Researcher: The target is the bacterial ribosomal silencing factor RsfS, and the site poses an awkward chemical problem. Acidic loops lie beside arginines, with only a few greasy side chains between them. A binder has to answer both charges without burying one that goes unpaired. How much of that can an antibody Fv do by changing a few side chains?

RsfS target sequence: MEPTQKAIYAAQAASDGKAENVVVLDVDDISNVTHYYVIFTGLSTTHLRALAKQLEDKMREGGDKPTRIDGTHSANWVVYDYGSVVIHGMLEETRKHYDLERLWGDAPRVDWENIA

Starting Fv, VH then VL: VH: QVQLQQSDAELVKPGASVKISCKASGYTNTNYLIHWVKQKPEQGLEWIGYIVPQKGKAKYNEKFKGKATLTADKSSSTAYMQLNSLTSEDSAVYFCKMGNFGYWGQGTTLTVSS VL: DIVMTQSQKFMSTSLGNRVSVTCKASQNVHYFLAWFQQKPGQSPKTLIYSATSRDSGVPDRFTGSGSGTDFTLTINNVQSEDLAEYFCQQKNKVPRTFGGGTKLEIK

Backbone model:
């Protein structure tokens, strides 16, 4: 998938799985690591594990597999590295604590909900 | 400590152009956005756009396309905003701002008079 | 464009009181809202980002709350240095629009 399509697909998958506060940030101009961050909140560690499986399955349908998945042991914060897209799934307290939005929150938002 | 130093106040005639500068110092990370904001008395704040100095790419409020041109010189850590075809409606204080961090320039007052 | 409305243009209060400044978005901005303070003759200063997170060096008597369309900046134990104008700004969609401002006066 093209990077933008990959990011939108991931966000839709997270939303379909009932993740909260799903955000897609276009960081291409300010990051040397990736093109997009997808950030979402899970309601519990069980929910984050279910989202991890659903997301991985959905991305595989689109023809993508992760380069790496980190943080699955703690289940508080899971990082999915798809190269051009890095996905962060976190519990709300974890998301506020690490505050990724402070560094990247000024990046343009991608409208992932209303794509035709 | 990070500082954003803007160029001095300008007094210009209608129809002219002006180029306002914003020099960043005390910041070593080159991956940042410089935003530009217009403030008129009693009319509040308007976001003009931003530039990515490292990449030279800019994004604009549609209202300011054609009015404002954002550029940067990464070797001098300086962002620029050019305002074209000036009218009295362009008289305002213009601020630059560094990204999500709380660093603002001191403001540059532009007065367009006949 | 997302319209940000601060319905109270002026507010008066006394030292030590609690005051709340409101901001309403014309459409959902989730939590992508910032609050700024501008003292007379000065540049704006970031108080709150992401609706509820205080910027570095901001006293904890400033609190942000809300999400979606309705947002509040609460100032507890108002001090004389809080004499300023307060603006909200949404960062959800381009153009990133500001509220009209609320001027806080201290009796």
């Amino acid at each position: 998938m093209e990077p933008t399509q990959k990011a939108i697909y991931a966000a839709q998958a997270a939303s379909d799985g009932k993740a909260e506060n799903v955000v897609v940030l276009d960081v291409d101009d300010i990051s040397n690591v990736t093109h997009y961050y997808v950030i979402f909140t899970g309601l519990s560690t069980t929910h984050l594990r279910a989202l991890a499986k659903q997301l991985e399955d959905k991305m595989r349908e689109g023809g993508d597999k992760p380069t790496r998945i980190d943080g699955t042991h703690s289940a508080n914060w899971v990082v999915y590295d798809y190269g051009s897209v890095v996905i962060h799934g976190m519990l709300e307290e974890t998301r506020k604590h690490y505050d990724l939005e402070r560094l990247w929150g000024d990046a343009p938002r991608v409208d992932w909900e209303n794509i035709a | 400590q990070v500082q954003l130093q803007q160029s001095d106040a300008e007094l210009v005639k209608p129809g002219a152009s002006v180029k306002i500068s914003c020099k960043a110092s005390g910041y070593t990370n080159t991956n940042y956005l410089i935003h530009w904001v217009k403030q008129k008395p009693e009319q509040g704040l308007e976001w003009i756009g931003y530039i990515v100095p490292q990449k030279g790419k800019a994004k604009y409020n549609e209202k300011f396309k054609g009015k404002a041109t954002l550029t940067a010189d990464k070797s001098s850590s300086t962002a620029y905003m050019q305002l074209n075809s000036l009218t009295s409606e362009d008289s305002a204080v213009y601020f630059c701002k560094m990204g999500n961090f709380g660093y603002w320039g001191q403001g540059t007052t532009l007065t367009v008079s006949s | 464009d997302i319209v940000m409305t601060q319905s109270q243009k002026f507010m008066s209060t006394s030292l030590g009181n609690r005051v709340s400044v409101t901001c309403k978005a014309s459409q959902n901005v989730h939590y992508f809202l910032a609050w700024f303070q501008q003292k007379p003759g000065q540049s704006p200063k970031t108080l709150i980002y992401s609706a509820t997170s205080r910027d570095s060096g901001v006293p904890d008597r400033f609190t942000g709350s809300g999400s979606g369309t309705d947002f509040t900046l609460t100032i507890n134990n108002v001090q004389s240095e809080d004499l300023a104008e307060y603006f909200c700004q949404q960062k959800n969609k381009v153009p990133r629009t500001f509220g009209g401002g609320t001027k806080l006066e201290i009796k």

Modeller: Take it one design at a time, each compared with the best so far, the parent. Every structure and every binding verdict here is computed, and none has been measured in an experiment. Residues are numbered sequentially along each chain, not by an antibody scheme.

Researcher: Begin in CDR-H1, where VH Leu33 packs on the target's Ile30 and Asp106. Does L33H in VH weaken the interaction between the binder and the target?

Modeller: Yes, it is predicted to weaken the interaction, so the parent stays. Leu33 gives a compact greasy contact beside Ile30. With His33, the model finds no reliable placement for the side chain. A likely reason is that the polar ring is a poorer partner for Ile30.

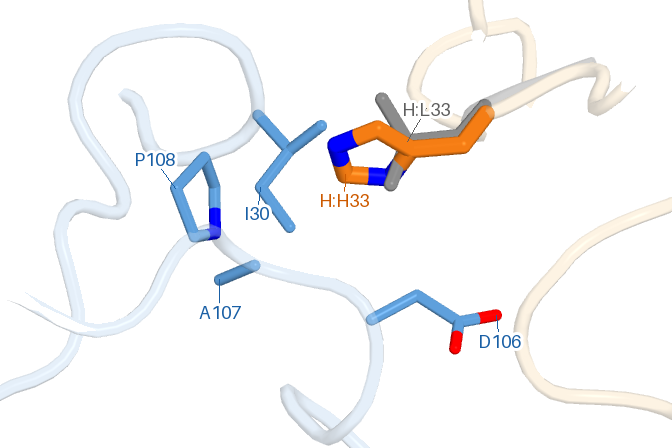
VH L33H, with the old side chain in gray, the new one in orange and the target's Ile30, Asp106, Ala107 and Pro108 in blue. The close-ups each come from a single predicted structure, whose polar contacts are dashed; the text goes by what most predictions agree on, which may be fewer bonds.

Researcher: Next is VH Tyr50 in CDR-H2, which only grazes the target's Pro108 in this parent. Characterise the effect of Y50K in VH on binding to the target.

Modeller: Unfavourable: predicted binding suffers, and the parent is kept. Lys50 has no dependable position in the model. The lost contact was small, so it explains little by itself. Perhaps the aromatic ring matters here more than a positive charge does, even with acids nearby.

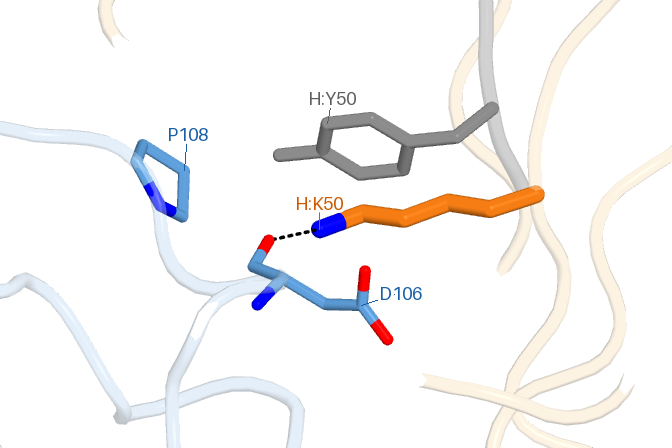
VH Y50K beside the target's Asp106 and Pro108.

Researcher: Now a paired change in CDR-H3: G99K and N100Y, both in VH. Gly99 lies near the target's Asp106, and Asn100 near Arg102 and Asp106. Is this variant worse at binding the target than the running best?

Modeller: Yes, it is predicted to be worse, and the parent carries on. Both original residues make only light contact, and neither replacement settles into a trustworthy pose. Two much larger side chains may crowd this part of the loop. The mutations came together, so neither can be blamed alone.

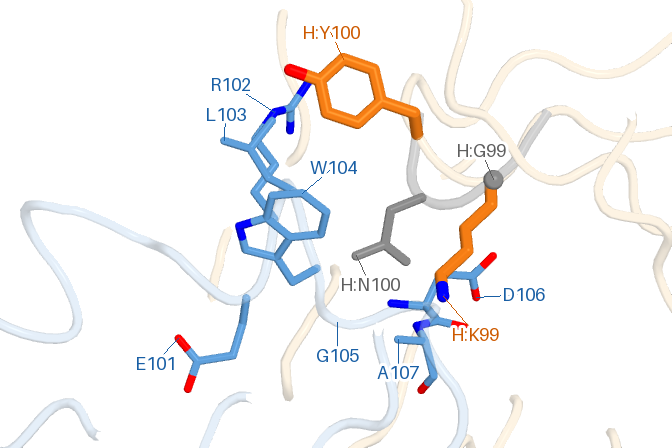
VH G99K and N100Y, laid onto the earlier design's pose, near the target's Glu101 to Ala107.

Researcher: Back to CDR-H2. VH Val52 packs on the target's Asp29. Assume V52S were introduced. Is binding to the target predicted to drop?

Modeller: No, it's predicted to rise, and this design becomes the parent. Ser52 still packs on Asp29 and adds a hydrogen bond to its backbone. Around it, VH Tyr50 now packs on and hydrogen-bonds to Asp29, and VH Lys55 hydrogen-bonds to the backbone of the target's Ser31. The salt bridge from VL Lys91 to Asp106 disappears. A small polar side chain plausibly suits Asp29 better than a greasy one.

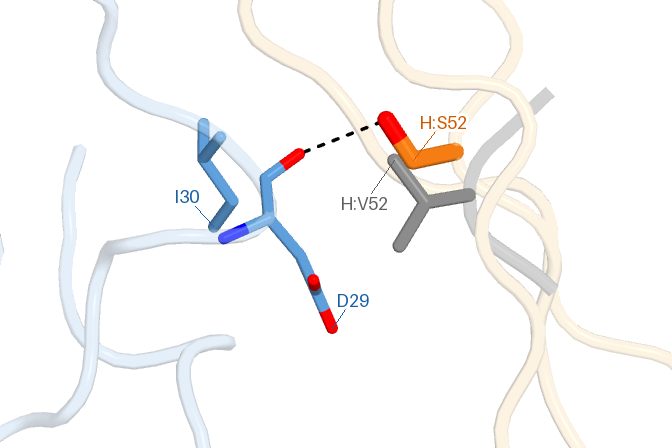
VH V52S beside the target's Asp29 and Ile30.

Researcher: Over to CDR-L3, where VL Arg96 forms a salt bridge with the target's Asp106 and hydrogen-bonds to its backbone. Does R96Y in VL weaken the interaction?

Modeller: No, the interaction is predicted to be essentially unaffected, and the parent stays. Tyr96 gives up the salt bridge but keeps the hydrogen bond to the backbone of Asp106 and packs on that residue. Elsewhere, VH Lys59 gains packing on Pro108, while VH Ser52 loses its packing on Asp29. The new packing may roughly offset the lost charge pair.

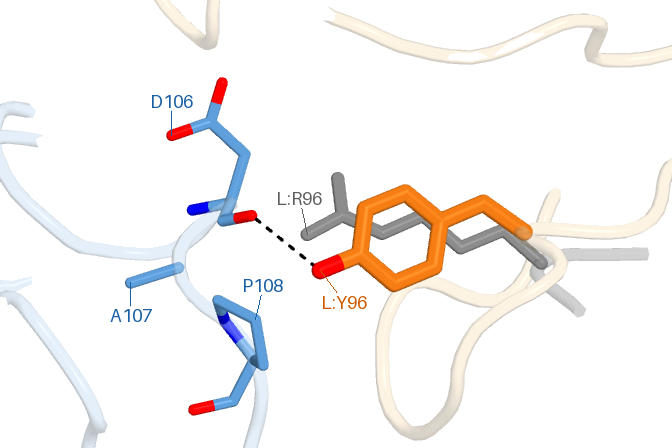
VL R96Y beside the target's Asp106, Ala107 and Pro108.

Researcher: Return to VH Leu33, between Ile30 and Asp106 of the target. Characterise the effect of L33E in VH on binding.

Modeller: Strongly unfavourable: predicted binding suffers badly, and the parent is retained. Glu33 has no confident placement. The likely trouble is a negative charge brought close to Asp106, in place of a greasy side chain that packed there.

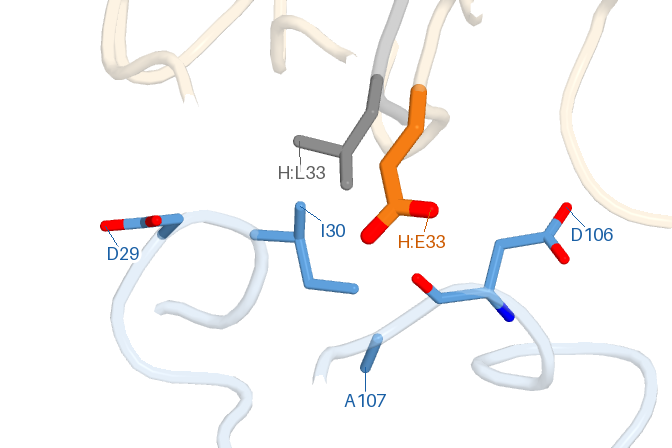
VH L33E near the target's Asp29, Ile30, Asp106 and Ala107.

Researcher: In the current parent, VH Tyr50 hydrogen-bonds to the target's Asp29 and packs on Asp29 and Pro108. Y50F in VH removes only the hydroxyl. Is that variant worse than the running best?

Modeller: Yes, it is predicted to be worse, so the parent does not change. Phe50 still packs on Pro108, but both contacts with Asp29 are gone. The ring alone is apparently not enough, and the hydroxyl seems to earn its place by giving the acid a polar partner.

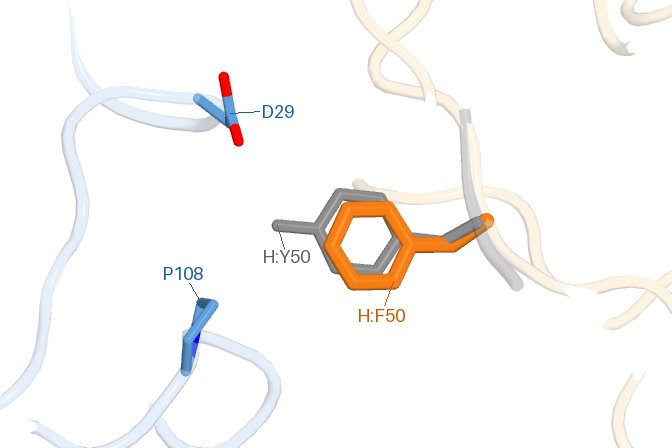
VH Y50F beside the target's Asp29 and Pro108.

Researcher: VH Phe101, in CDR-H3, sits lightly against the target's Arg102 and Leu103. Assume F101R were introduced in VH. Is binding predicted to drop?

Modeller: Yes, predicted to drop, and by a wide margin; the parent stands. Arg101 finds no stable position in the model. It would put a positive charge near the target's own Arg102 and remove an aromatic side chain from beside Leu103, and either could plausibly hurt.

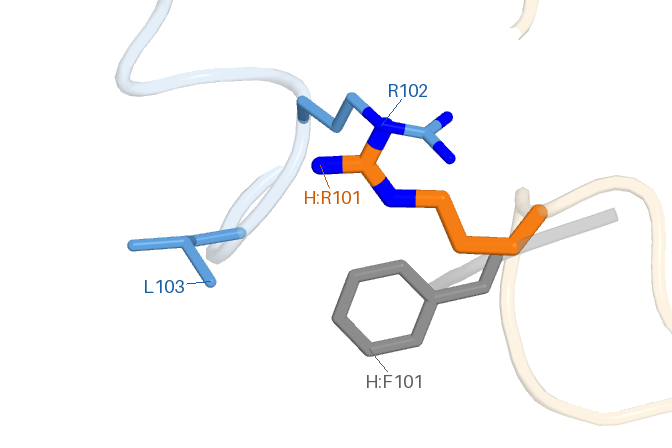
VH F101R, laid onto the earlier design's pose, beside the target's Arg102 and Leu103.

Researcher: One more at VH Tyr50, which still touches Asp29 and Pro108. Does Y50E in VH weaken the interaction between the binder and the target?

Modeller: Yes, it is predicted to weaken the interaction severely, and the parent is kept. The contacts of Tyr50 are lost and Glu50 has no clear pose. Repulsion between Glu50 and Asp29 is the natural suspect, on top of the missing ring.

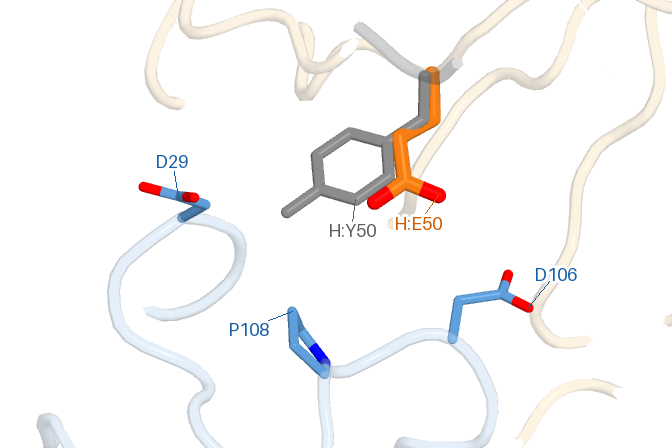
VH Y50E near the target's Asp29, Asp106 and Pro108.

Researcher: Now CDR-L2, where VL Ser50 just reaches the target's Glu101. Characterise the effect of S50N in VL on binding.

Modeller: Favourable: predicted binding improves, and this design is the new parent. Asn50 lightly touches both Glu101 and Arg109. Its amide is larger than the serine hydroxyl and can suit either charge, which may help, though contacts this faint do not fully account for the gain.

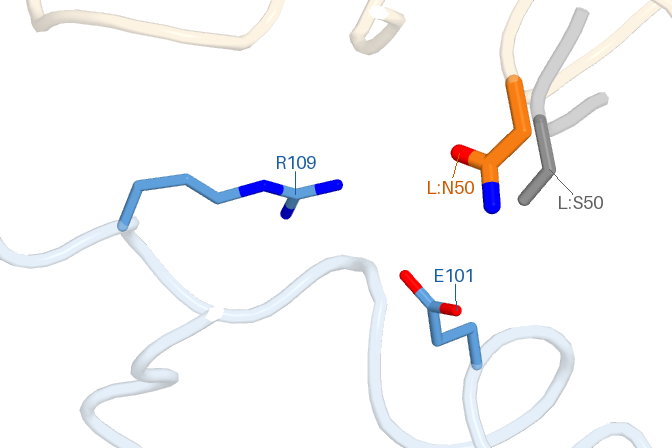
VL S50N beside the target's Glu101 and Arg109.

Researcher: VH Lys57, in CDR-H2, packs on the target's Asp29 but forms no salt bridge in this parent. Is the K57R variant, in VH, worse at binding than the running best?

Modeller: No, it is predicted to be better, and it becomes the parent. Arg57 forms salt bridges with both Asp28 and Asp29 and hydrogen-bonds to the backbone of Asp28. The positive charge is the same, but arginine's broader charged group probably engages the two neighbouring acids more fully.

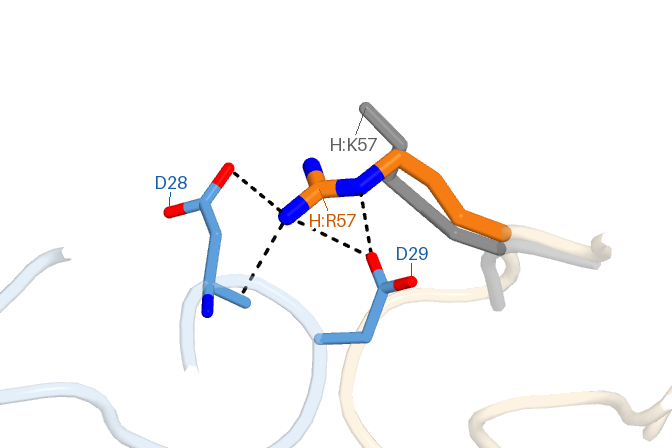
VH K57R beside the target's Asp28 and Asp29.

Researcher: Another pair in VH: Y50L, which replaces the side chain on Asp29 and Pro108, and G99W, at the glycine near Asp106. Assume both were introduced. Is binding predicted to drop?

Modeller: Yes, predicted to drop a long way, and the parent remains. Neither Leu50 nor Trp99 is placed with any confidence. Leu50 cannot replace the hydroxyl that bonded to Asp29, and Trp99 is far bulkier than glycine. Either might be responsible, and this design cannot separate them.

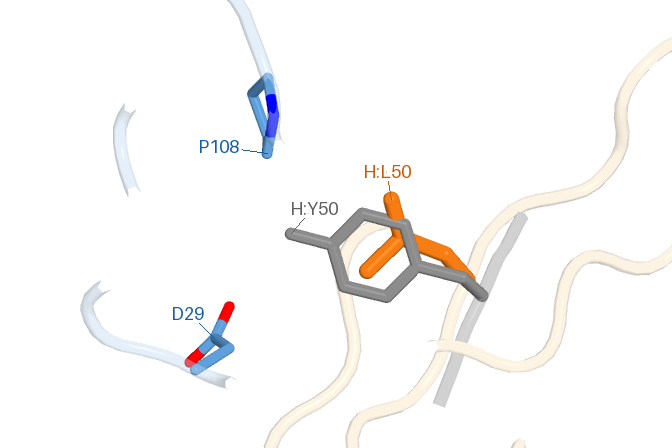
VH Y50L, from the design that also carries G99W, beside the target's Asp29 and Pro108.

Researcher: VH Gln54, in CDR-H2, lies close to the target's Asn32 without a firm contact. Does Q54N in VH weaken the interaction?

Modeller: No, the interaction is predicted to be essentially unaffected, and the parent stays. Asn54 does gain a hydrogen bond to Asn32, yet that brings no visible benefit. Exchanging one amide for another keeps the chemistry much the same.

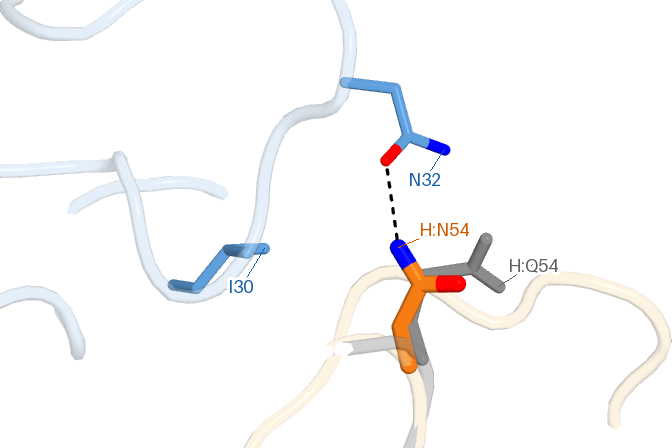
VH Q54N beside the target's Ile30 and Asn32.

Researcher: Two light-chain changes together: F32A in CDR-L1, where VL Phe32 packs on the target's Val23 and Arg109, and S53M in CDR-L2, where VL Ser53 has no steady contact. Characterise their effect on binding.

Modeller: Favourable: predicted binding improves, and the pair goes into the parent. The contacts do not explain why. Ala32 keeps its packing on Arg109 but loses Val23, and Met53 only skims Lys96 and Asp99. Meanwhile VL Tyr31 loses its hydrogen bonds to the target's Arg95 and Glu101. Which mutation helps is unknown.

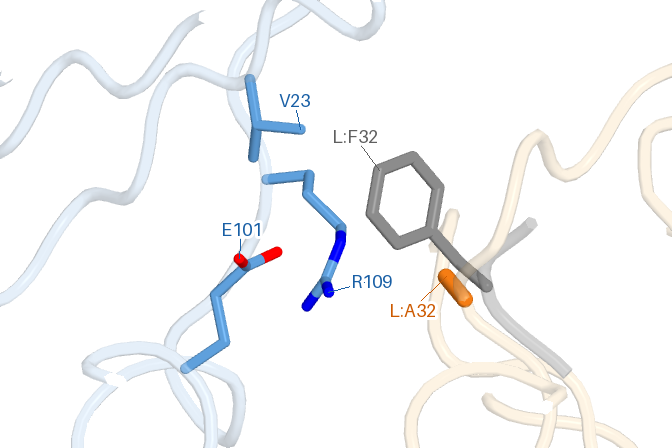
VL F32A, from the design that also carries S53M, near the target's Val23, Glu101 and Arg109.

Researcher: Next, N100E in VH with R96Q in VL. VH Asn100 hydrogen-bonds to the backbone of the target's Glu101 and packs on Asp106, while VL Arg96 pairs with Asp106. Is this variant worse than the running best?

Modeller: Yes, it is predicted to be worse, and the parent is unchanged. Glu100 contacts Arg102 only through a hydrogen bond from its own backbone, and Gln96 has no lasting contact. The pair adds a negative charge near target acids and removes a positive one, a plausible reason for the loss, but the two shares cannot be told apart.

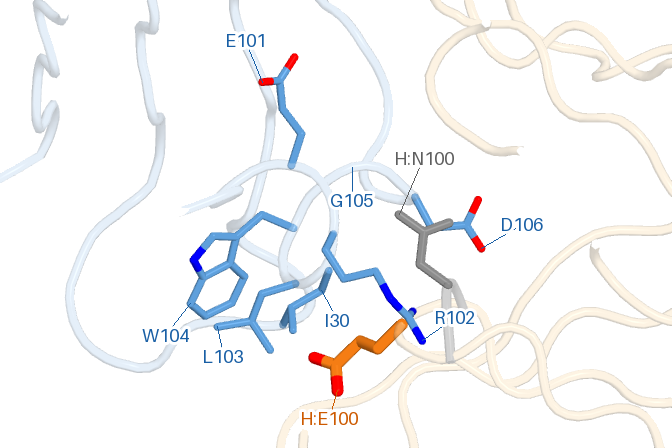
VH N100E, from the design that also carries VL R96Q, near the target's Ile30 and Glu101 to Asp106.

Researcher: VH Ser52 now packs on Asp29 and hydrogen-bonds to its backbone. Assume S52D were introduced in VH. Is binding predicted to drop?

Modeller: Yes, predicted to drop sharply, so the parent keeps its serine. Asp52 has no reliable pose, and the serine's contacts go with it. An acid facing Asp29 most likely meets repulsion.

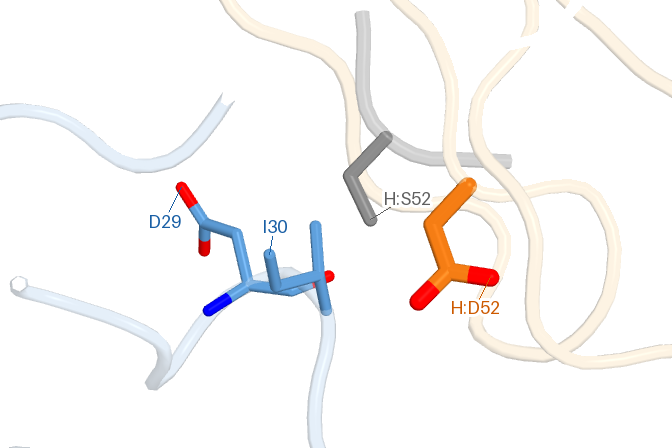
VH S52D beside the target's Asp29 and Ile30.

Researcher: And VH Arg57, with its salt bridges to Asp28 and Asp29? Does R57W in VH weaken the interaction?

Modeller: Yes, it is predicted to weaken the interaction, and the parent holds. Trp57 still packs on both acids, but the salt bridges and the hydrogen bond to the backbone of Asp28 are gone. Packing seems a poor substitute for positive charge here.

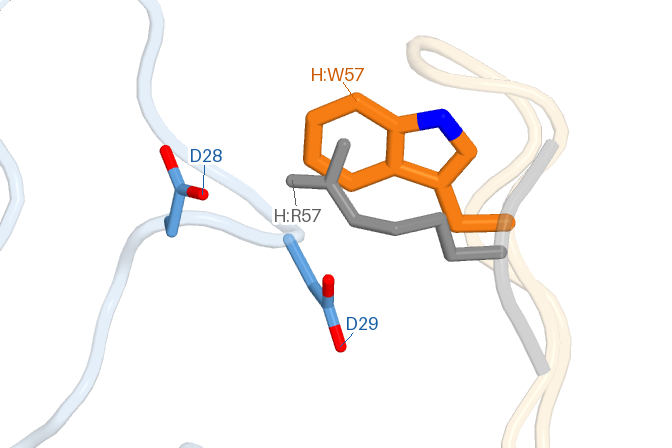
VH R57W beside the target's Asp28 and Asp29.

Researcher: Then Q54L in VH with M53N in VL. VH Gln54 brushes the target's Ile30, Ser31 and Asn32, and VL Met53 brushes Lys96 and Asp99. Characterise the effect on binding.

Modeller: Neutral: predicted binding is unaltered, and the parent stays. Leu54 packs more firmly on the same three residues, and Asn53 touches the same two as before. VH Lys55 gains a salt bridge with Asp28 while VH Arg57 loses its hydrogen bond to that residue's backbone, so the changes may simply balance.

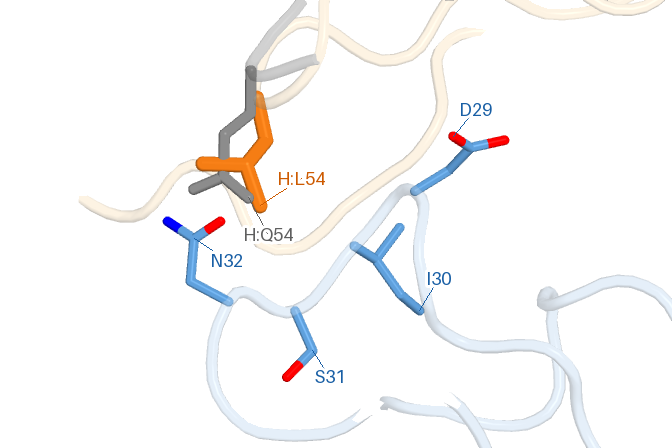
VH Q54L, from the design that also carries VL M53N, near the target's Asp29, Ile30, Ser31 and Asn32.

Researcher: So which design stands at the end, and what does it teach?

Modeller: The best is the parent carrying V52S and K57R in VH, with F32A, S50N and S53M in VL. It is predicted to bind far better than the starting Fv.

Final Fv, VH then VL: VH: QVQLQQSDAELVKPGASVKISCKASGYTNTNYLIHWVKQKPEQGLEWIGYISPQKGRAKYNEKFKGKATLTADKSSSTAYMQLNSLTSEDSAVYFCKMGNFGYWGQGTTLTVSS VL: DIVMTQSQKFMSTSLGNRVSVTCKASQNVHYALAWFQQKPGQSPKTLIYNATMRDSGVPDRFTGSGSGTDFTLTINNVQSEDLAEYFCQQKNKVPRTFGGGTKLEIK

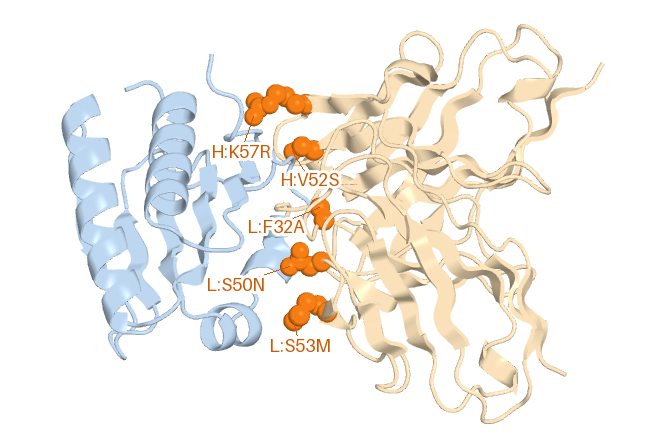
The whole final complex, with the target in pale blue, the binder in pale orange and the side chains that differ from the start as orange spheres.

Researcher: What does this target want from a binder?

Modeller: The predictions favor a heavy chain that answers the acids at Asp28 and Asp29. Position 57 wants a positive charge, with arginine ahead of lysine and tryptophan a poor replacement. Position 52 wants a small polar side chain: serine is preferred to valine, and aspartate is strongly disfavored. Position 50 wants tyrosine, ring and hydroxyl together. Phenylalanine, lysine and glutamate all fare worse there, and leucine does too, though it was tested only alongside G99W.

Researcher: And around Ile30, Asp106 and Leu103?

Modeller: Keep VH Leu33 greasy, since histidine is disfavored and glutamate much more so. Keep VH Phe101 too, as arginine there is strongly disfavored. VH Gly99 and Asn100 are best left alone, with some doubt, because they were changed only in combinations. At VL 96, arginine and tyrosine look equivalent. Glutamine appeared only in a weaker pair, so its own effect is open.

Researcher: The rest of the light chain?

Modeller: Asparagine is favored over serine at VL 50, and in the final model it hydrogen-bonds to Glu101. Alanine at 32 and methionine at 53 are favored as a pair, for reasons the contacts leave unclear. VH 54 tolerates glutamine or asparagine, and probably leucine. Above all, avoid placing new acids against Asp29 or Asp106, or a new positive charge against Arg102.